User: What surface does this nanobody cover on its target, the Mesorhizobium protein Msr8512?

Target sequence: MTDSMLPILRQLHDADGDRARADILLRMPDAVVMTFHPVIDAACHRAGFEAGANFLAVRVSLSLAVRDGKGQPPAELAIVAEQFRIGMAEFSAGAS

Starting nanobody: QVQLVESGGGLVQAGGSLRLSCAASGRTSSILQEGWFRQAPGKEREFVAAILVSFGRAYYADSVKGRFTISRDNAKNTVYLQMNSLKPEDTAVYYCAAIVAYSFNNPKLITYYWGQGTQVTVSS

This is the structural model for those sequences.
Amino acid sequence: MTDSMLPILRQLHDADGDRARADILLRMPDAVVMTFHPVIDAACHRAGFEAGANFLAVRVSLSLAVRDGKGQPPAELAIVAEQFRIGMAEFSAGAS
Amino acid sequence: QVQLVESGGGLVQAGGSLRLSCAASGRTSSILQEGWFRQAPGKEREFVAAILVSFGRAYYADSVKGRFTISRDNAKNTVYLQMNSLKPEDTAVYYCAAIVAYSFNNPKLITYYWGQGTQVTVSS
């Protein structure tokens, strides 16, 4: 366990409820996601937040995808990533 | 591992309707999205519709918006594509697809699983 975790990772670990976890996941920079996805994944599974773990998988897959000759990700993956982002944002905002 | 079995394809006249079904089995709890793609002879496979399991959020290709509806029965692990106002241009092999979050080795990668396809033919 890294006791020197970035504040956003500690916030995720300590979050109260999946609405708060969704908000924190949306705010994570790509560099944090790519560096710490095992920690983020464990936090989602510990909380039973399956949508969060799936969002993480989509974000990691998008970041690793080889871009085309115009520097764009595969269109199918870009679409699912955007739809998942929207779903997370609606979930985070609409829970009350 | 996920297996997908499509059904409901066939021959229909323009203006008619069909309902496609895709039953998923295996490690279905790891499915994050289910959807439909189609491929006409000599053309590339194209996206039709999908639904995110986590949120029930459906989305569609522009060419089918307002005519096709995707829905999911979570209890049966089955996704449906209701196709109304069918046109000859909708003629294609329709493939069910599932996007699975790979979980074996602490994965952050997604994998696509595909059904065998079902033929839809729309005649004038």
């Amino acid at each position: 366990m890294t006791d020197s975790m970035l504040p956003i990772l500690r916030q995720l670990h300590d979050a109260d409820g999946d609405r708060a976890r969704a908000d924190i996941l949306l705010r994570m920079p790509d560099a944090v996601v790519m560096t710490f996805h095992p920690v983020i994944d464990a936090a989602c599974h510990r909380a039973g937040f399956e949508a969060g773990a799936n969002f993480l998988a989509v974000r990691v897959s998008l970041s690793l995808a080889v871009r085309d000759g115009k520097g764009q990700p595969p269109a199918e993956l870009a679409i699912v990533a955007e739809q998942f982002r929207i779903g997370m944002a609606e979930f985070s905002a609409g829970a009350s | 591992q996920v297996q997908l079995v499509e059904s409901g394809g066939g021959l229909v006249q323009a203006g008619g309707s069909l309902r496609l079904s895709c039953a998923a089995s295996g490690r279905t709890s790891s499915i994050l999205q289910e959807g439909w793609f189609r491929q006409a002879p000599g053309k590339e496979r194209e996206f039709v519709a999908a639904i995110l399991v986590s949120f029930g959020r459906a989305y569609y290709a522009d060419s089918v918006k307002g005519r096709f509806t995707i829905s999911r029965d979570n209890a049966k692990n089955t996704v449906y594509l209701q196709m109304n106002s069918l046109k000859p241009e909708d003629t294609a092999v329709y493939y069910c697809a599932a996007i699975v979050a790979y979980s074996f080795n602490n994965p952050k990668l997604i994998t696509y699983y595909w059904g065998q396809g079902t033929q839809v033919t729309v005649s004038s």

Model: It covers a helical face running roughly from target A51 to L64 and from E76 to F91, with nonpolar patches among polar side chains. Numbering is sequential along each chain, not an antibody scheme. All structures and outcomes here are computed, not measured.

User: Taking each candidate against the best design so far, would K108L hurt the binder's grip?

Model: Yes, it is predicted to weaken binding. The CDR3 lysine only grazes target D41, A57, V60 and S61. Leucine packs against target H37, L56 and A57 and makes a backbone hydrogen bond to S61, yet fares worse. Losing a positive charge near D41 may be the cost.

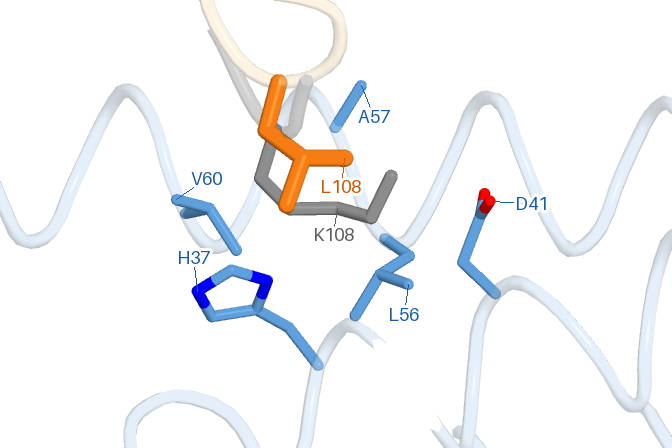
K108L near target H37, D41 and A57, with the old side chain gray, the new one orange and target residues blue. Each close-up shows one of several predicted models, with close polar atoms joined by dashes; a bond that most other predictions lack is treated as absent in the text.

User: Is L32Y a gain-of-affinity replacement?

Model: No, predicted affinity is unchanged. In CDR1, tyrosine keeps leucine's packing against target N54 and F84 and also reaches V58, without evident benefit.

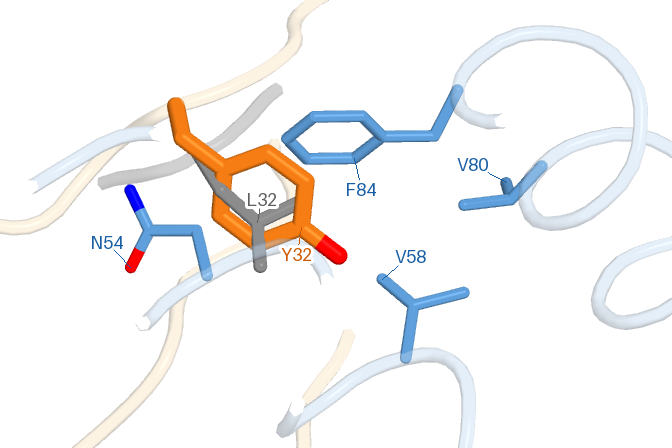
L32Y beside target N54, V58 and F84.

User: Assess whether L109T damages binding.

Model: It doesn't; modelled binding improves, and T109 is carried forward. This CDR3 leucine touches target S61 and L64, while threonine keeps only S61. Elsewhere, binder R45 gains a salt bridge with target E76, and binder R57 packs against target E90. The smaller residue may let the nanobody settle better.

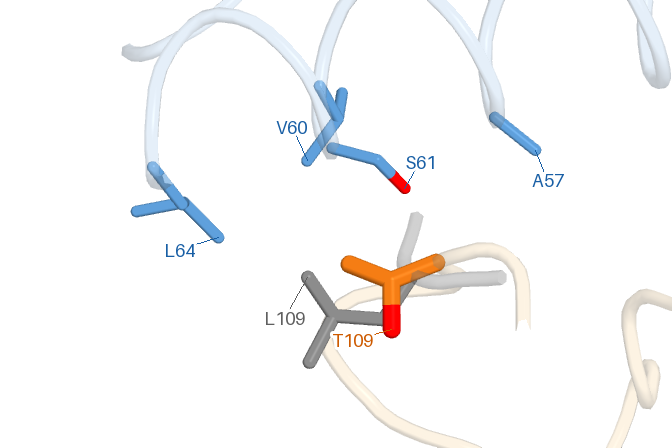
L109T beside target S61 and L64.

User: What's the likely effect of Y59M?

Model: Likely no real change in binding. The CDR2 tyrosine packs against target Q83 and I86 and hydrogen-bonds to the backbone of Q83 and G87. Methionine gives up those bonds and lies against target E82 and Q83. The binder shifts, losing some contacts with target F84 and gaining one with V80, which may partly compensate.

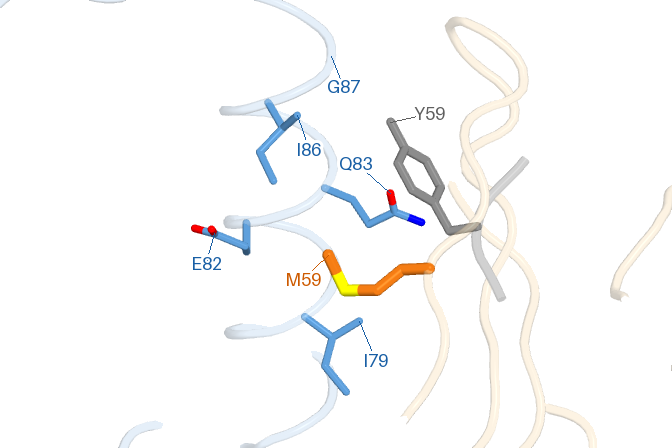
Y59M near target E82, Q83 and I86.

User: Would S54L hurt the grip?

Model: No, predicted binding holds steady. The CDR2 serine touches target A51 and hydrogen-bonds to target N54. Leucine keeps A51 and trades the bond for packing against target E50, apparently an even exchange.

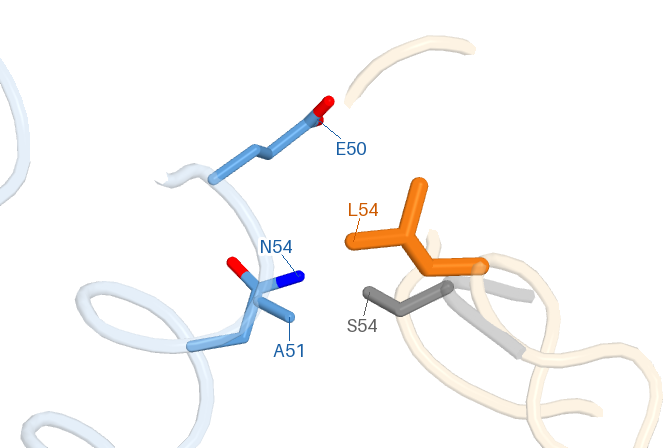
S54L beside target E50, A51 and N54.

User: Does K108R gain affinity?

Model: Yes, computed affinity improves, and R108 joins T109 in the best design so far. Lysine by now forms a salt bridge with target D41. Arginine instead hydrogen-bonds to target N54 and the backbone of A53. Its guanidinium group keeps the charge and offers more hydrogen-bond donors, which may explain the gain.

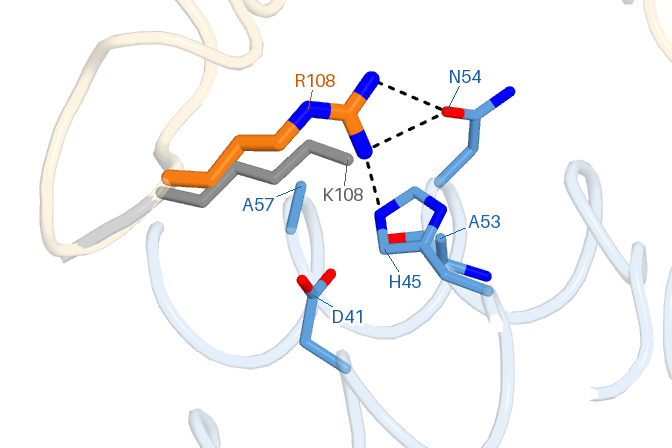
R108 from the K108R replacement, near target D41, A53 and N54.

User: Assess whether Y59Q damages binding.

Model: It does; predicted binding suffers badly. Glutamine still touches target Q83 but loses tyrosine's backbone hydrogen bonds and its contact with I86. The binder shifts, and its F47 leaves target Q83. Since methionine is tolerated without those same bonds, the position seems to need nonpolar bulk.

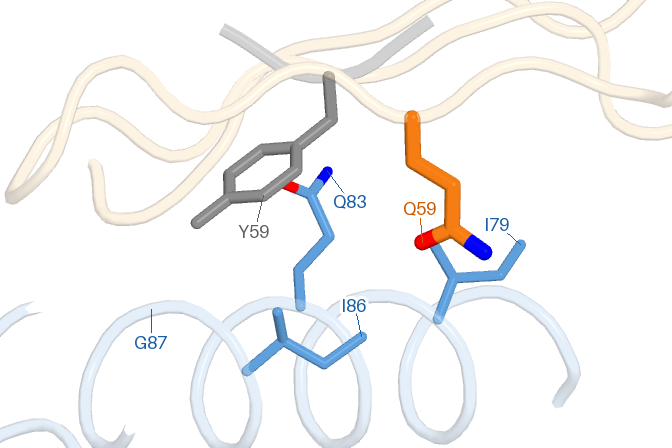
Y59Q near target Q83, I86 and G87.

User: What's the likely effect of L32R?

Model: Likely a large loss in binding. Arginine gains a salt bridge with target E50 and a hydrogen bond to N54, but abandons F84. Exposed polar bonds compete with water, and probably cannot repay the lost hydrophobic contact.

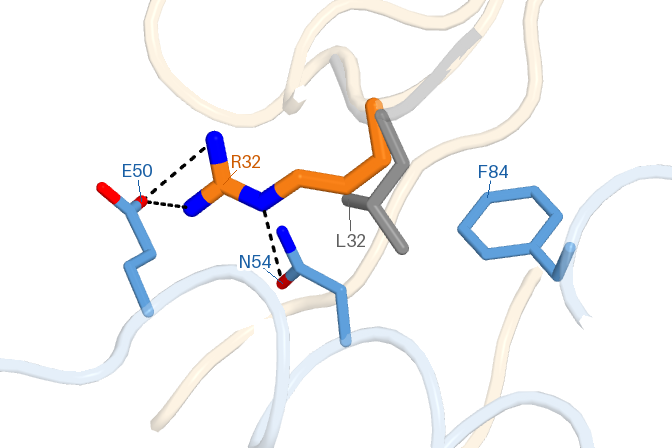
L32R near target E50, N54 and F84.

User: Would F55I hurt the grip?

Model: Yes, modelled binding weakens. The CDR2 phenylalanine fits among target A51, G87, M88 and F91, whereas isoleucine reaches only G87. Binder S54 also loses its hydrogen bond to target N54. The shorter, branched side chain seems unable to fill the ring's place.

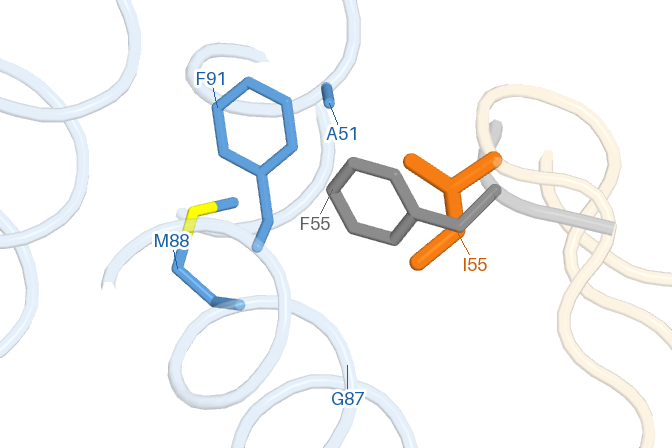
F55I among target A51, G87, M88 and F91.

User: Is L32Q a gain-of-affinity replacement?

Model: No, it sharply reduces predicted affinity. Glutamine hydrogen-bonds to target N54, while binder S54 loses its own bond there. Like arginine, glutamine leaves target F84. Leucine and tyrosine both keep that contact, suggesting it is what matters here.

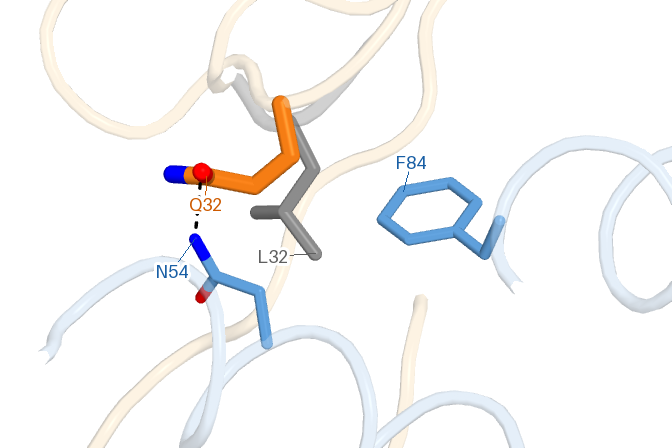
L32Q beside target N54 and F84.

User: Assess whether A50L damages binding.

Model: It does; computed binding falls steeply. This CDR2 alanine just brushes target Q83, and leucine merely brushes I79 and V80. Meanwhile binder Q33 loses its hydrogen bond to target Q83 and its packing on F84, and binder F47 leaves Q83. The extra bulk probably displaces these neighbours.

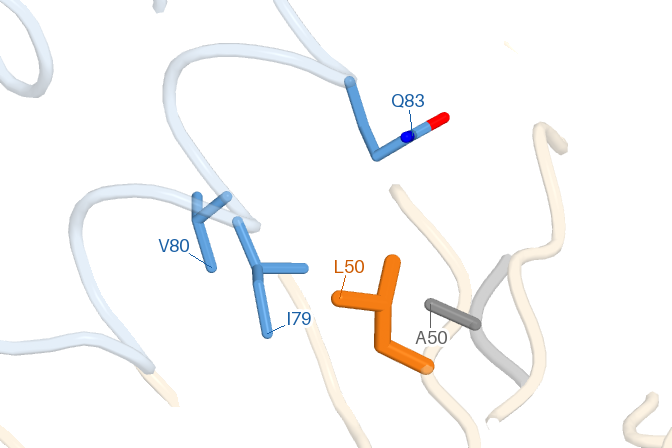
A50L near target I79, V80 and Q83.

User: What's the likely effect of Y112N?

Model: Likely a major loss in binding. The CDR3 tyrosine packs against target E76 and V80 and hydrogen-bonds to the backbone of E76 and L77. Asparagine makes no lasting contact, and the binder shifts, pulling its Q33 and F47 from some of their partners. The tyrosine appears to anchor this side.

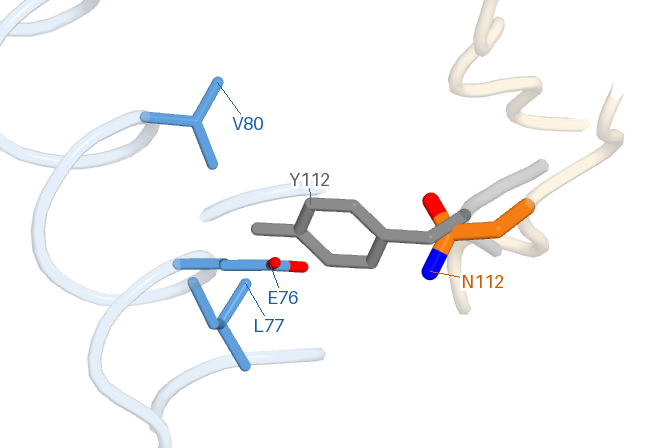
Y112N near target E76, L77 and V80.

User: Would P107L hurt the grip?

Model: No, binding is expected to hold steady. In CDR3, leucine swaps proline's contact with target V60 for H37 and L64, while binder T109 loses target S61. The gains and losses seem to cancel.

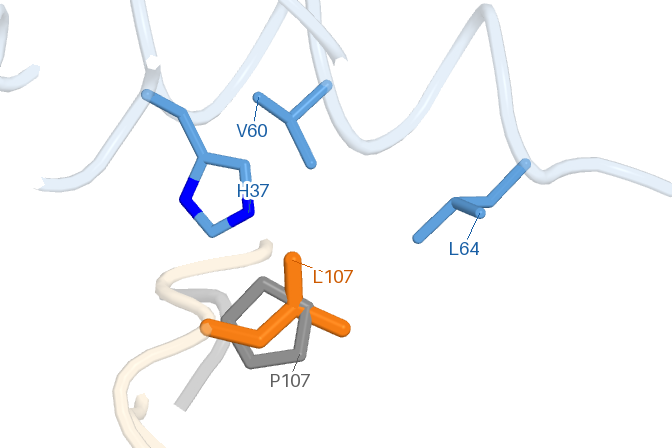
P107L near target H37, V60 and L64.

User: Does Y112F gain affinity?

Model: Yes, predicted affinity improves, and F112 is carried forward. Removing the hydroxyl forfeits the backbone hydrogen bonds, but the ring packs against target L77 as well as E76 and V80. Together with the asparagine result, this suggests that the ring does the work and that burying the hydroxyl costs more than its bonds return.

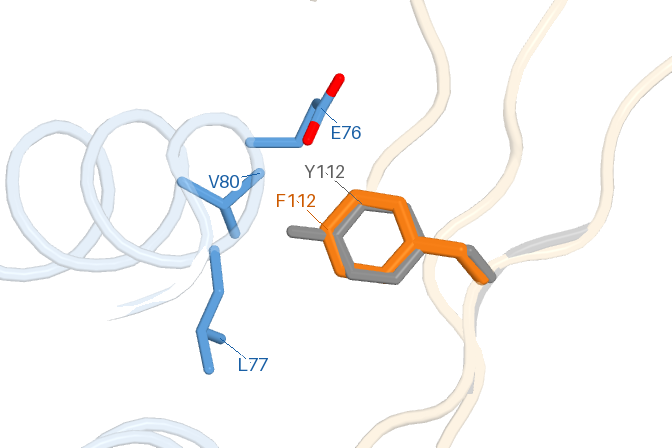
Y112F beside target E76, L77 and V80.

User: Assess whether Y59F damages binding.

Model: It doesn't; modelled binding is stable. Phenylalanine loses the backbone hydrogen bonds but stays against target Q83 and I86. Again, nonpolar bulk appears sufficient here.

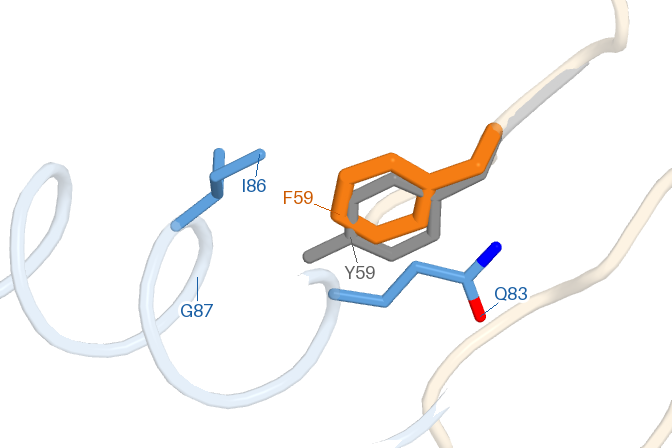
Y59F beside target Q83, I86 and G87.

User: What's the likely effect of S54N?

Model: Likely no real change in binding. Asparagine keeps serine's contact with target A51 and hydrogen-bonds to target N54, a bond that comes and goes with serine. The position seems permissive.

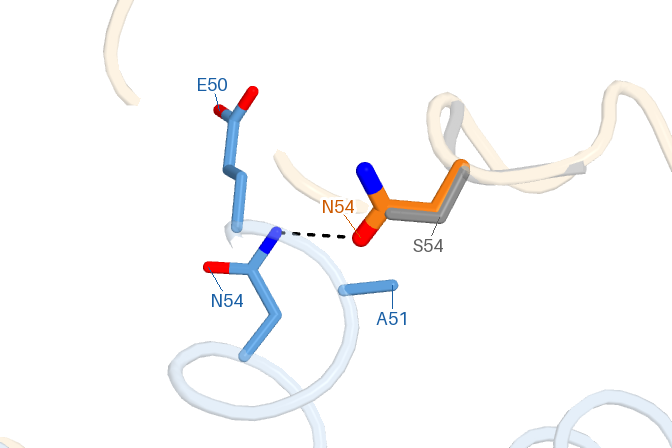
S54N beside target A51 and N54.

User: Would I110V hurt the grip?

Model: No, predicted binding stays level. The CDR3 isoleucine packs against target A57, V58, S61 and L77. The shorter valine retains A57, V58 and the backbone hydrogen bond to S61, which apparently suffices, while binder Q33 gains contact with target V80.

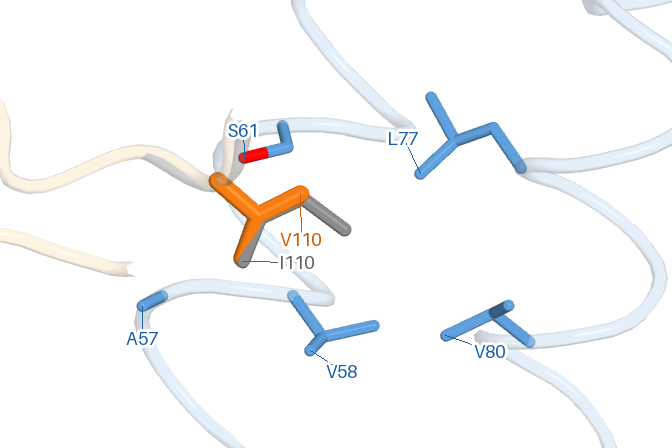
I110V among target A57, V58, S61 and L77.

User: Is N106Y a gain-of-affinity replacement?

Model: No, computed affinity is unchanged. The CDR3 asparagine hardly reaches target H37, while tyrosine rests against H37 and P38. Extra contact at this edge seems to count for little.

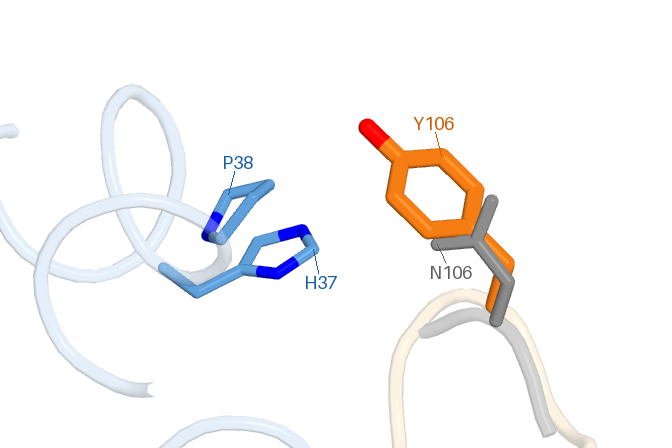
N106Y beside target H37 and P38.

User: Assess whether L52Q damages binding.

Model: It doesn't; predicted binding is stable. In CDR2, glutamine packs against target F84 as leucine does. Unlike glutamine at binder position 32, it preserves that contact, which may be why it is tolerated.

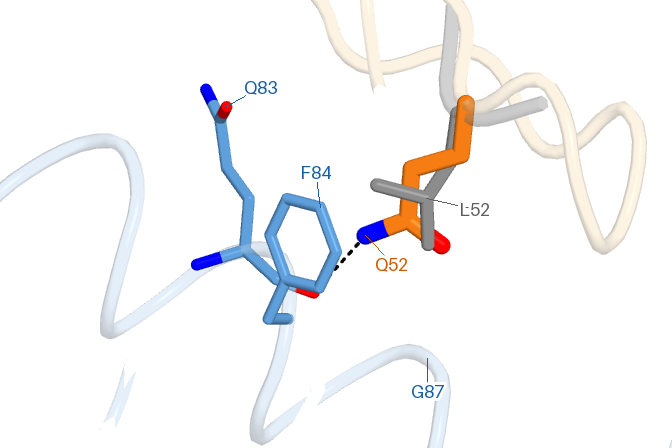
L52Q near target Q83 and F84.

User: Which design is best overall?

Model: The one carrying K108R, L109T and Y112F. It is predicted to bind far better than the starting nanobody, with a confidently modelled interface.

Final sequence: QVQLVESGGGLVQAGGSLRLSCAASGRTSSILQEGWFRQAPGKEREFVAAILVSFGRAYYADSVKGRFTISRDNAKNTVYLQMNSLKPEDTAVYYCAAIVAYSFNNPRTITFYWGQGTQVTVSS

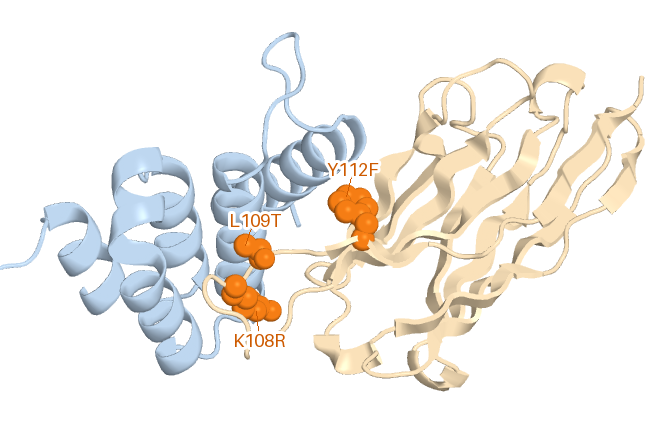
The final complex, with the target pale blue, the binder pale orange and the side chains that differ from the start as orange spheres.

User: What does this target want from a binder?

Model: The predictions favor well-fitted nonpolar side chains at the main contacts. Binder position 32 takes leucine or tyrosine against target F84. Position 55 prefers phenylalanine among target A51, G87, M88 and F91. Position 59 accepts tyrosine, phenylalanine or methionine along target Q83, and 112 does best with phenylalanine against target E76, L77 and V80.

They also favor arginine at binder position 108, bonding to target A53 and N54, threonine at 109, and isoleucine or valine at 110. The modelled salt bridges from binder R45 and R57 to target E76 and E90 flank these contacts, though neither arginine is varied. Binder positions 52, 54, 106 and 107 tolerate the replacements tried.

The predictions argue against arginine or glutamine at binder position 32, glutamine at 59, shrinking the rings at 55 and 112, leucine at 108, and added bulk at 50. On this surface, a new hydrogen bond or salt bridge is not expected to make up for losing a central hydrophobic contact.